Side-chain replacements in a nanobody against a RelE/ParE family toxin

The target is a type II toxin-antitoxin system RelE/ParE family toxin from Bradyrhizobium.

Target sequence: MGQARAVKVRYTKRALAQIDQVLTYIEARSPQGAGHMRDRIVALIELLETYPHAGRTTTRAYVRRLLVNPHPYLIDYRVTETEIVIMRFRHAARRPPRAR

Starting nanobody, numbered sequentially along the chain: EVQLVESGGGVVQPGRSLRLSCAASGFAIAQSIMSWVRQAPGKGLEWIGDIIWGSDIDYNPSLKSLVTISRDDSTNTLYLQMNSLRAEDTAIYYCAKITYYNVIPSRLWGKGTLVTVSS

Every complex described here is a computed model, and every binding outcome is a prediction rather than a measurement.

1. Problem: How does Gln31Ile rate as a change to the binder? Solution: Highly beneficial to predicted binding. The starting design has no reliable pose, but with isoleucine at this CDR1 position the binder settles against target Leu23, Glu27, Ala34 and Arg38. A compact hydrophobic side chain probably suits this helical surface, where even the charged residues offer nonpolar stems. This variant becomes the working design.

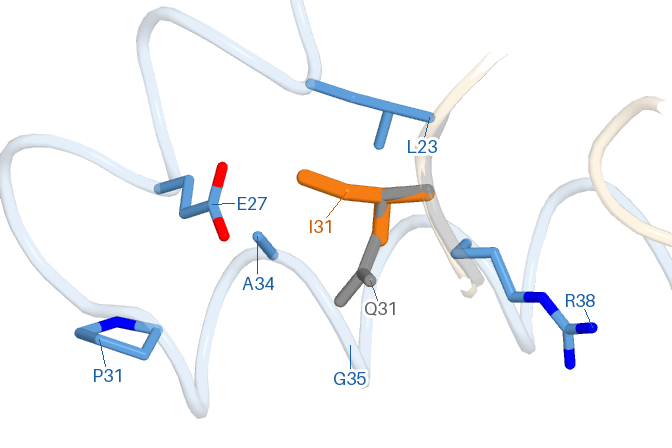
Gln31Ile near target Leu23, Glu27, Ala34 and Arg38, with the old side chain gray, the new one orange and target residues blue. In every panel, a dashed line is a polar contact in that particular model; a bond that most other predictions lack is treated as absent in the text.

2. Problem: Would the binder bind better or worse after Ile33Thr? Solution: Far worse, the prediction says. Ile33 in CDR1 rests against target Leu16, and with threonine the complex loses its defined arrangement. Threonine keeps the branched shape but is smaller and more polar, which likely makes it a poor partner for leucine. Ile33 stays.

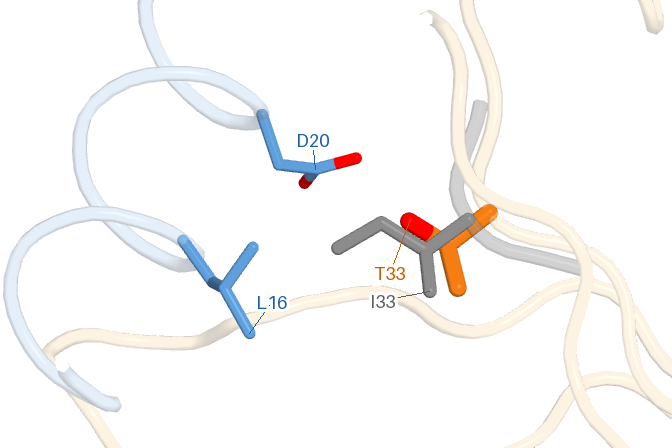
Ile33Thr beside target Leu16 and Asp20.

3. Problem: Were the binder to carry Ala30Arg, how would it fare? Solution: Likely better than the working design. This CDR1 position keeps its backbone hydrogen bond to target Arg38 and adds a salt bridge to target Asp39, despite bringing a positive charge near Arg38. Binder Trp53 also gains a backbone hydrogen bond to that target arginine, while binder Asp73 loses its salt bridge to it. The gains seem to outweigh the costs, and Arg30 is carried forward.

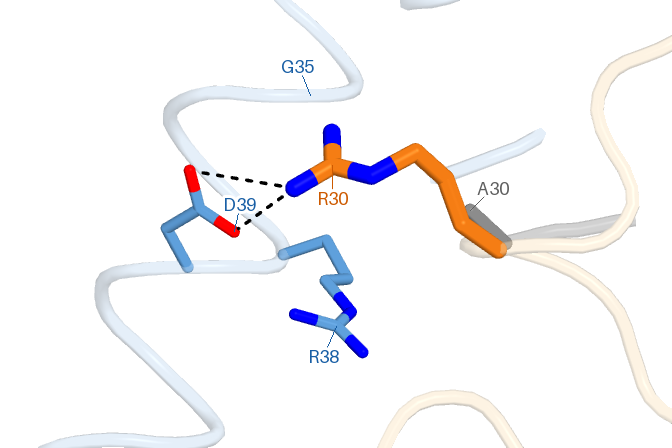
Ala30Arg with target Gly35, Arg38 and Asp39.

4. Problem: How does Ile31Tyr rate? Solution: Very harmful, most likely. Isoleucine fits among target Leu23, Glu27, Ala34 and Arg38, whereas the tyrosine variant cannot be placed with confidence. The large, rigid ring may need more room than this patch offers. The working design keeps Ile31.

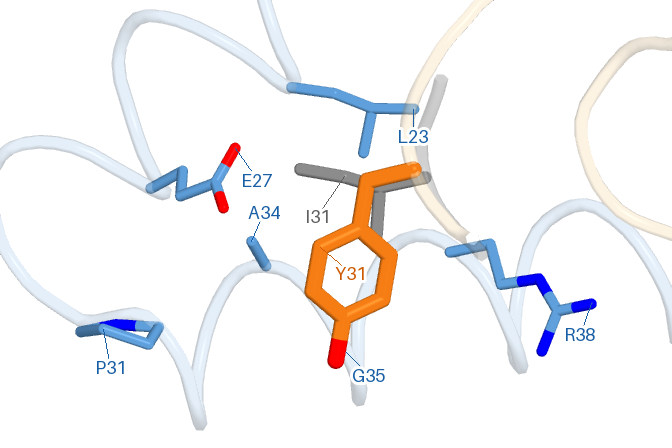
Ile31Tyr among target Leu23, Glu27, Ala34 and Arg38.

5. Problem: Is binding better or worse after Arg30Thr + Tyr100Arg? Solution: Much worse, as modelled. In the working design, Arg30 pairs with target Asp39, while Tyr100 in CDR3 lies on target Leu16, Ala17 and Asp20 and makes a backbone hydrogen bond to the last. The variant gives up both a salt-bridging group and a packing ring, and finds no dependable pose. Neither replacement can be blamed separately, and neither is kept.

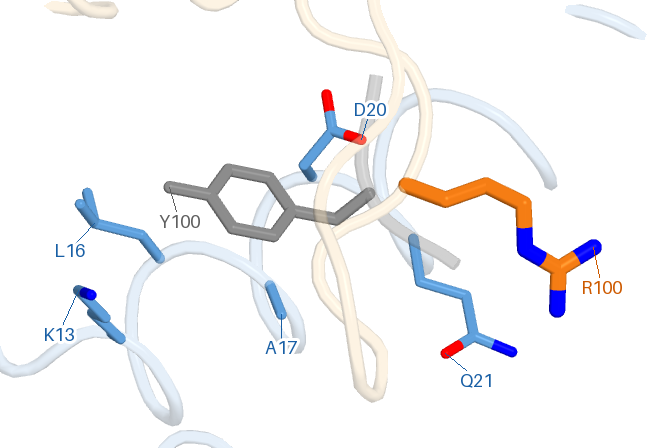
Tyr100Arg near target Leu16, Ala17 and Asp20.

6. Problem: How would a binder carrying Arg30Lys fare? Solution: Likely far worse than the working design. Lysine preserves the positive charge, yet no convincing complex emerges. Arginine's longer reach and broad guanidinium group may be what allow it to engage target Asp39 next to the like-charged Arg38. Arg30 remains.

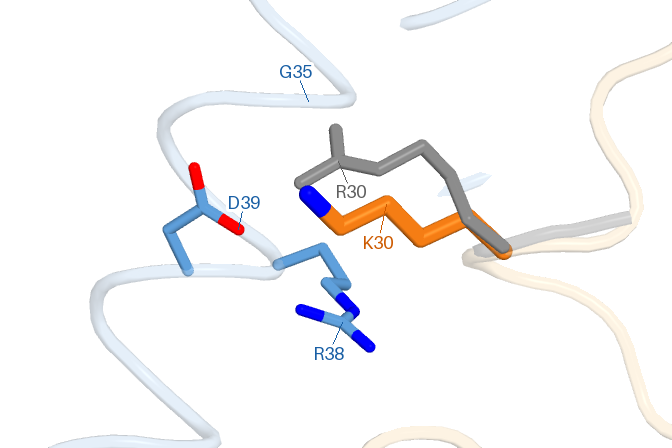
Arg30Lys laid onto the earlier design's pose, with target Gly35, Arg38 and Asp39.

7. Problem: How does Arg30Asp rate for binding? Solution: Harmful, by prediction. Aspartate retains the backbone hydrogen bond to target Arg38 but cannot form the salt bridge with target Asp39, and binder Trp53 loses its own bond to Arg38. Reversing the charge still costs less than lysine does, so charge alone cannot explain this position. The working design is unchanged.

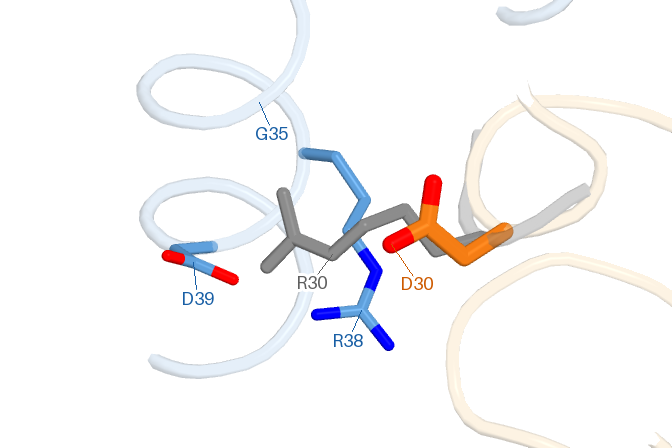
Arg30Asp with target Gly35, Arg38 and Asp39.

8. Problem: Would the binder do better or worse after Ile31Val + Tyr101Gln? Solution: Neither, it is expected to be similar. Valine still meets target Leu23, Ala34 and Arg38, giving up only Glu27, which fits a preference for compact aliphatic groups there. In CDR3, glutamine just grazes target Gln21, as tyrosine does. The pair is tolerated but not adopted.

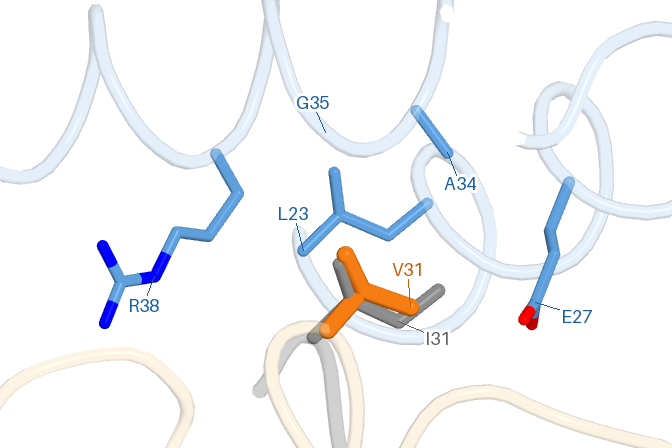
Ile31Val among target Leu23, Glu27, Ala34 and Arg38.

9. Problem: Were the binder to carry Trp53Asp + Tyr100Phe, how would it compare? Solution: Likely far below the working design. Trp53 in CDR2 spans target Tyr11, Leu16, Ile19, Asp20 and Leu23, and binder Tyr100 covers an adjoining patch. With both replaced, the binder's placement becomes uncertain. A small, charged aspartate seems ill suited to that largely hydrophobic surface, though this variant alone cannot separate the two effects. Both are dropped.

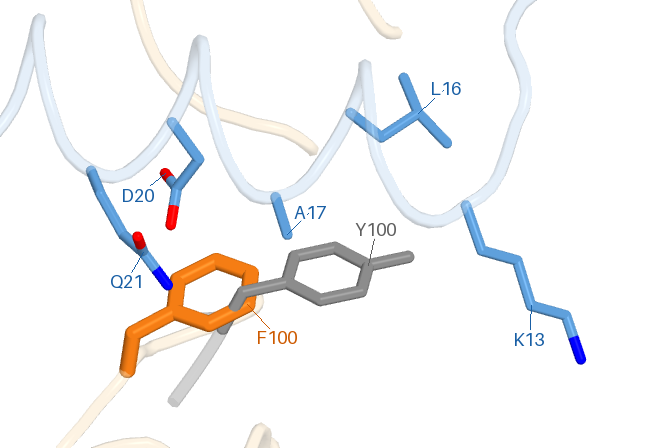
Tyr100Phe laid onto the earlier design's pose, near target Leu16, Ala17 and Asp20.

10. Problem: How does Tyr101Ser rate? Solution: Harmful, most likely. Either side chain only brushes target Gln21, so the direct contacts do not explain the result. Elsewhere, binder Trp53 loses its packing against target Tyr11, which may reflect a small shift in how the loops sit. Tyr101 is retained.

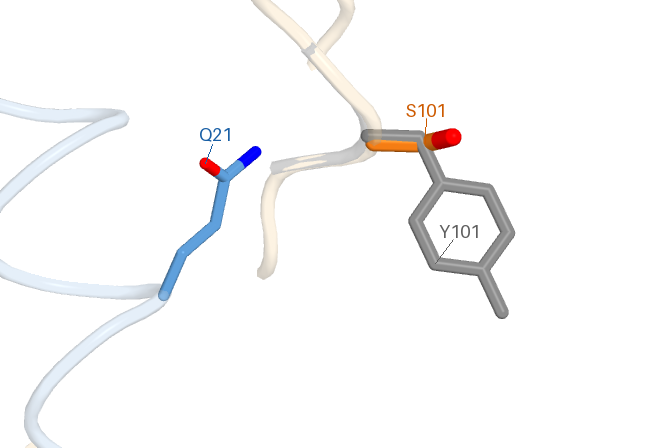
Tyr101Ser beside target Gln21.

11. Problem: Is binding better or worse with Tyr100Phe alone? Solution: Worse, in the model. The ring still covers target Leu16, Ala17 and Asp20, but the backbone hydrogen bond to Asp20 disappears. Binder Arg30 switches from target Asp39 to Glu27 and the backbone of Pro31, binder Ala28 loses its hydrogen bond to target Glu27, and binder Trp53 gains packing against target Arg38. Removing one hydroxyl appears to rearrange distant contacts, and Tyr100 stays.

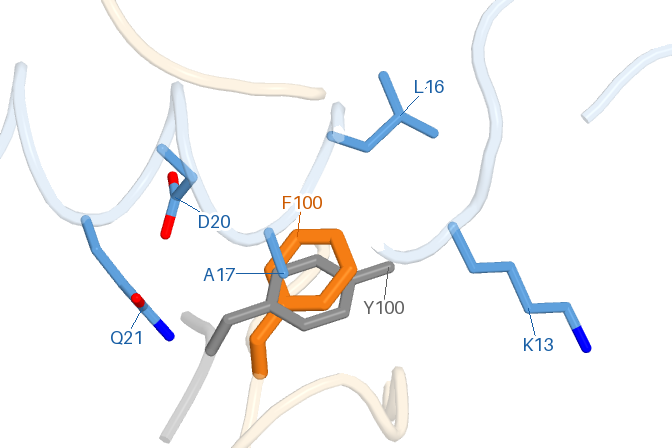
Tyr100Phe near target Leu16, Ala17 and Asp20.

12. Problem: How would the binder fare with Phe27Val? Solution: Likely much worse than the working design. Phe27 in CDR1 hardly reaches target Glu27, and valine makes no lasting contact at all. However, binder Ala28 loses its backbone hydrogen bond to that glutamate, and binder Arg30 its salt bridge to target Asp39. The phenylalanine probably supports the loop's shape from within, and it is kept.

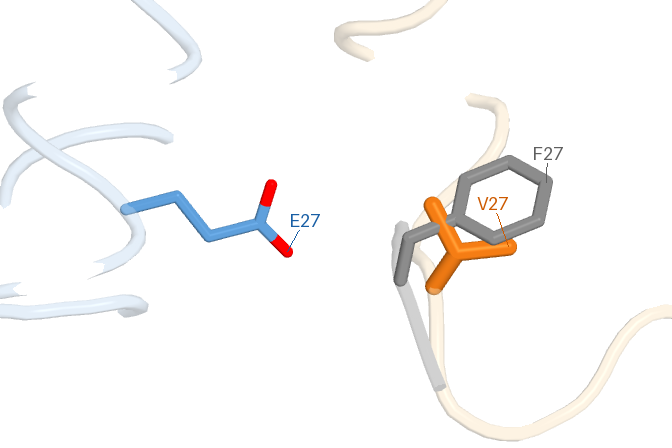
Phe27Val beside target Glu27.

13. Problem: How does Ile31Lys rate as a change to binding? Solution: Severely harmful, the prediction suggests. Isoleucine's packing against target Leu23, Glu27, Ala34 and Arg38 gives way to a poorly defined complex. Although target Glu27 might look like a partner for lysine, the site seems to reward nonpolar packing, and target Arg38 could repel the added charge. Ile31 stays.

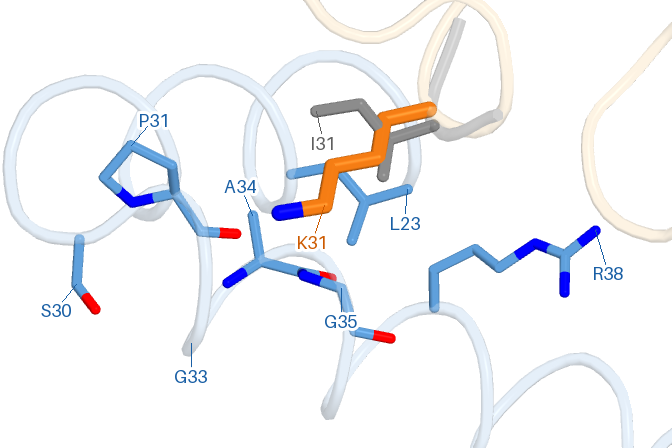
Ile31Lys laid onto the earlier design's pose, near target Leu23, Ala34 and Arg38.

14. Problem: Would the binder bind better or worse after Asp56Thr + Asn102Tyr? Solution: Better, as computed. Asp56 in CDR2 sits near the like-charged target Glu49, whereas neutral threonine lightly touches target Val9 and Tyr11, plausibly easing repulsion. Position 102 in CDR3 keeps its backbone hydrogen bond to target Gln21. Binder Ile31 and Trp53 lose packing against target Leu23 and Asp20, respectively. The gain belongs to the pair, and both replacements join the working design.

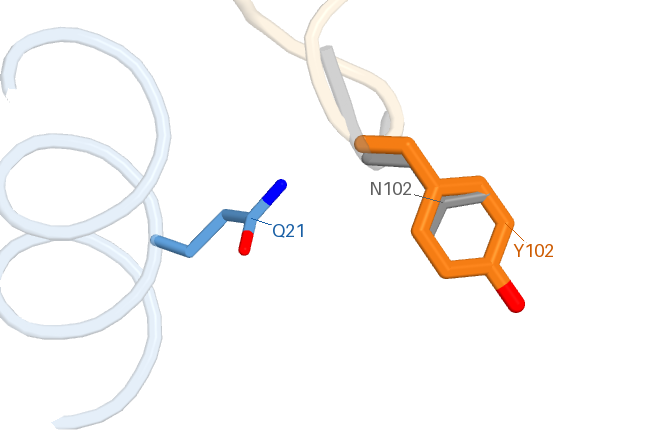
Asn102Tyr beside target Gln21.

15. Problem: Were the binder to carry Gly54Trp, how would it do? Solution: Likely far worse than the working design. Gly54 in CDR2 only skims target Arg38, while tryptophan presses against target Met1 and Val42. Binder Ile31 regains target Leu23, but binder Arg30 leaves target Asp39 for Glu27 and the backbone of Pro31. The added bulk may push the loops out of position despite the new contacts. Gly54 remains.

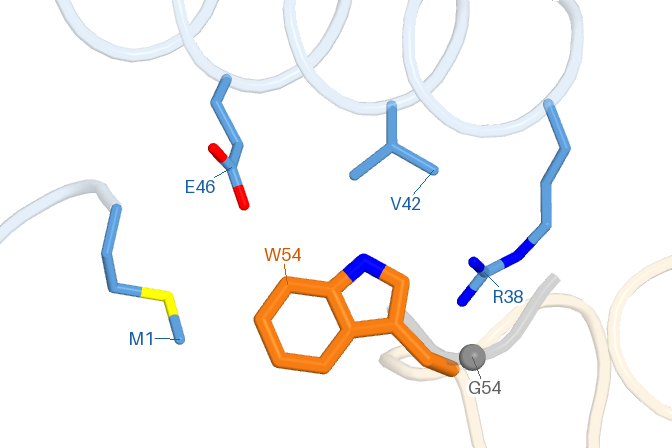
Gly54Trp with target Met1, Arg38, Val42 and Glu46.

16. Problem: How does Thr56Asp rate? Solution: Harmful, most likely. Aspartate keeps a faint contact with target Tyr11 but loses Val9, while binder Ile31 and Trp53 recover their packing on target Leu23 and Asp20. Because binder Tyr102 is still present, this reversal shows that Thr56 helps in its own right, perhaps by keeping negative charge away from target Glu49. Thr56 is retained.

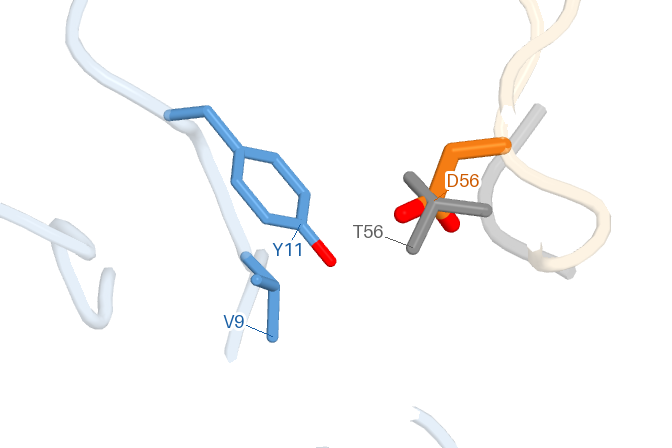
Thr56Asp beside target Val9 and Tyr11.

17. Problem: Is binding better or worse after Tyr100Trp? Solution: Worse, according to the prediction. Tryptophan lies on the same target residues, Leu16, Ala17 and Asp20, but like phenylalanine it loses the backbone hydrogen bond to Asp20. Tyrosine's particular size and polarity may seat the loop where that bond can form. The working design keeps Tyr100.

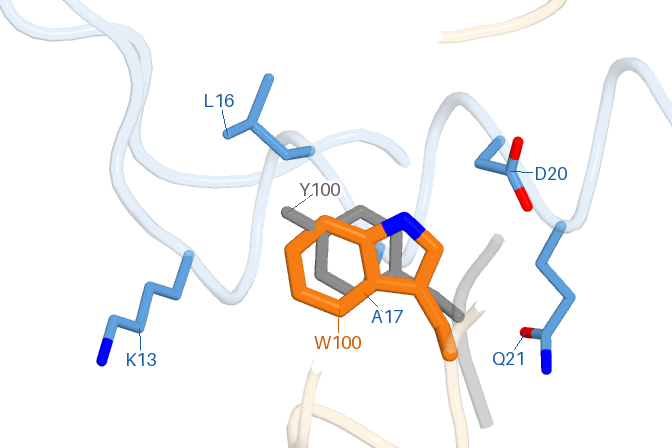
Tyr100Trp near target Leu16, Ala17 and Asp20.

18. Problem: How would a binder with Trp53Ile compare? Solution: Likely much worse than the working design. Tryptophan covers target Tyr11, Leu16, Ile19 and Leu23 and makes a backbone hydrogen bond to Arg38. Isoleucine packs against target Ile19, Arg38 and Ile41 without that bond, although binder Ile31 regains target Leu23. Hydrophobicity alone seems insufficient where a broad ring can span several residues. Trp53 stays.

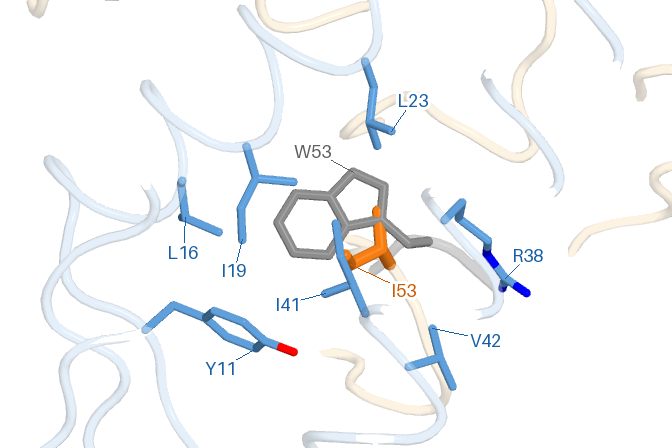
Trp53Ile among target Tyr11, Leu16, Ile19, Leu23, Arg38 and Ile41.

19. Problem: How does Val103Gly rate? Solution: Beneficial, most likely. Val103 in CDR3 makes only glancing contact with target Ala17, whereas glycine forms a backbone hydrogen bond to target Gln21. Glycine's flexibility probably lets the main chain turn toward this partner, with little packing to lose. Gly103 is carried forward.

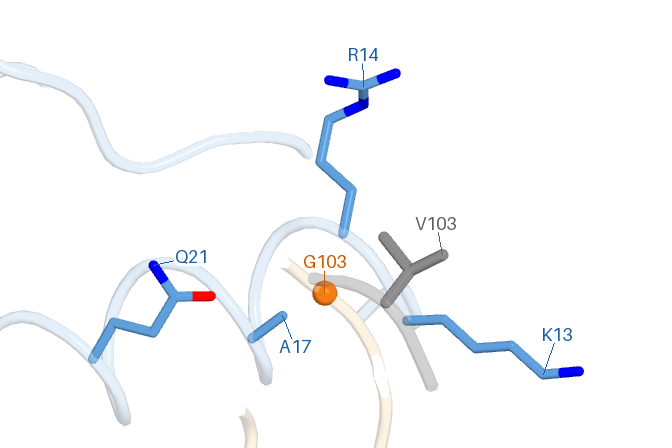
Val103Gly with target Lys13, Arg14, Ala17 and Gln21.

The best design overall carries Ala30Arg + Gln31Ile + Asp56Thr + Asn102Tyr + Val103Gly. Its interface is modelled with confidence, and it is predicted to bind far better than the starting nanobody.

Final sequence: EVQLVESGGGVVQPGRSLRLSCAASGFAIRISIMSWVRQAPGKGLEWIGDIIWGSTIDYNPSLKSLVTISRDDSTNTLYLQMNSLRAEDTAIYYCAKITYYYGIPSRLWGKGTLVTVSS

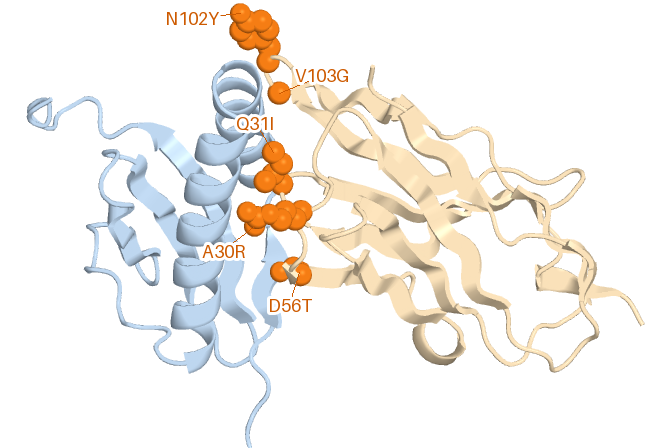
The whole final complex, with the target pale blue, the binder pale orange and side chains that differ from the start as orange spheres.

So what does this target want from a binder? The predictions favor a hydrophobic core against its helical face. That means a compact aliphatic side chain at binder position 31, Ile33 against target Leu16, and the broad Trp53 ring across target Tyr11, Leu16, Ile19 and Leu23, with binder Ile52 packing alongside. At binder position 100, tyrosine is preferred to either phenylalanine or tryptophan.

Around that core, they favor arginine specifically at binder position 30, paired with target Asp39, and neutral threonine over aspartate at binder position 56. Backbone hydrogen bonds complete the interface, linking binder Ala28 to target Glu27, binder Arg30 and Trp53 to target Arg38, and CDR3 to target Asp20 and Gln21, helped by glycine at binder position 103.

On the binder, the predictions argue against polar or bulky residues at 31, lysine as a stand-in for Arg30, a smaller side chain at 53 and tryptophan in place of Gly54. They also discourage trimming Phe27 to valine or Tyr101 to serine, a reminder that a residue can matter even when it scarcely meets the target.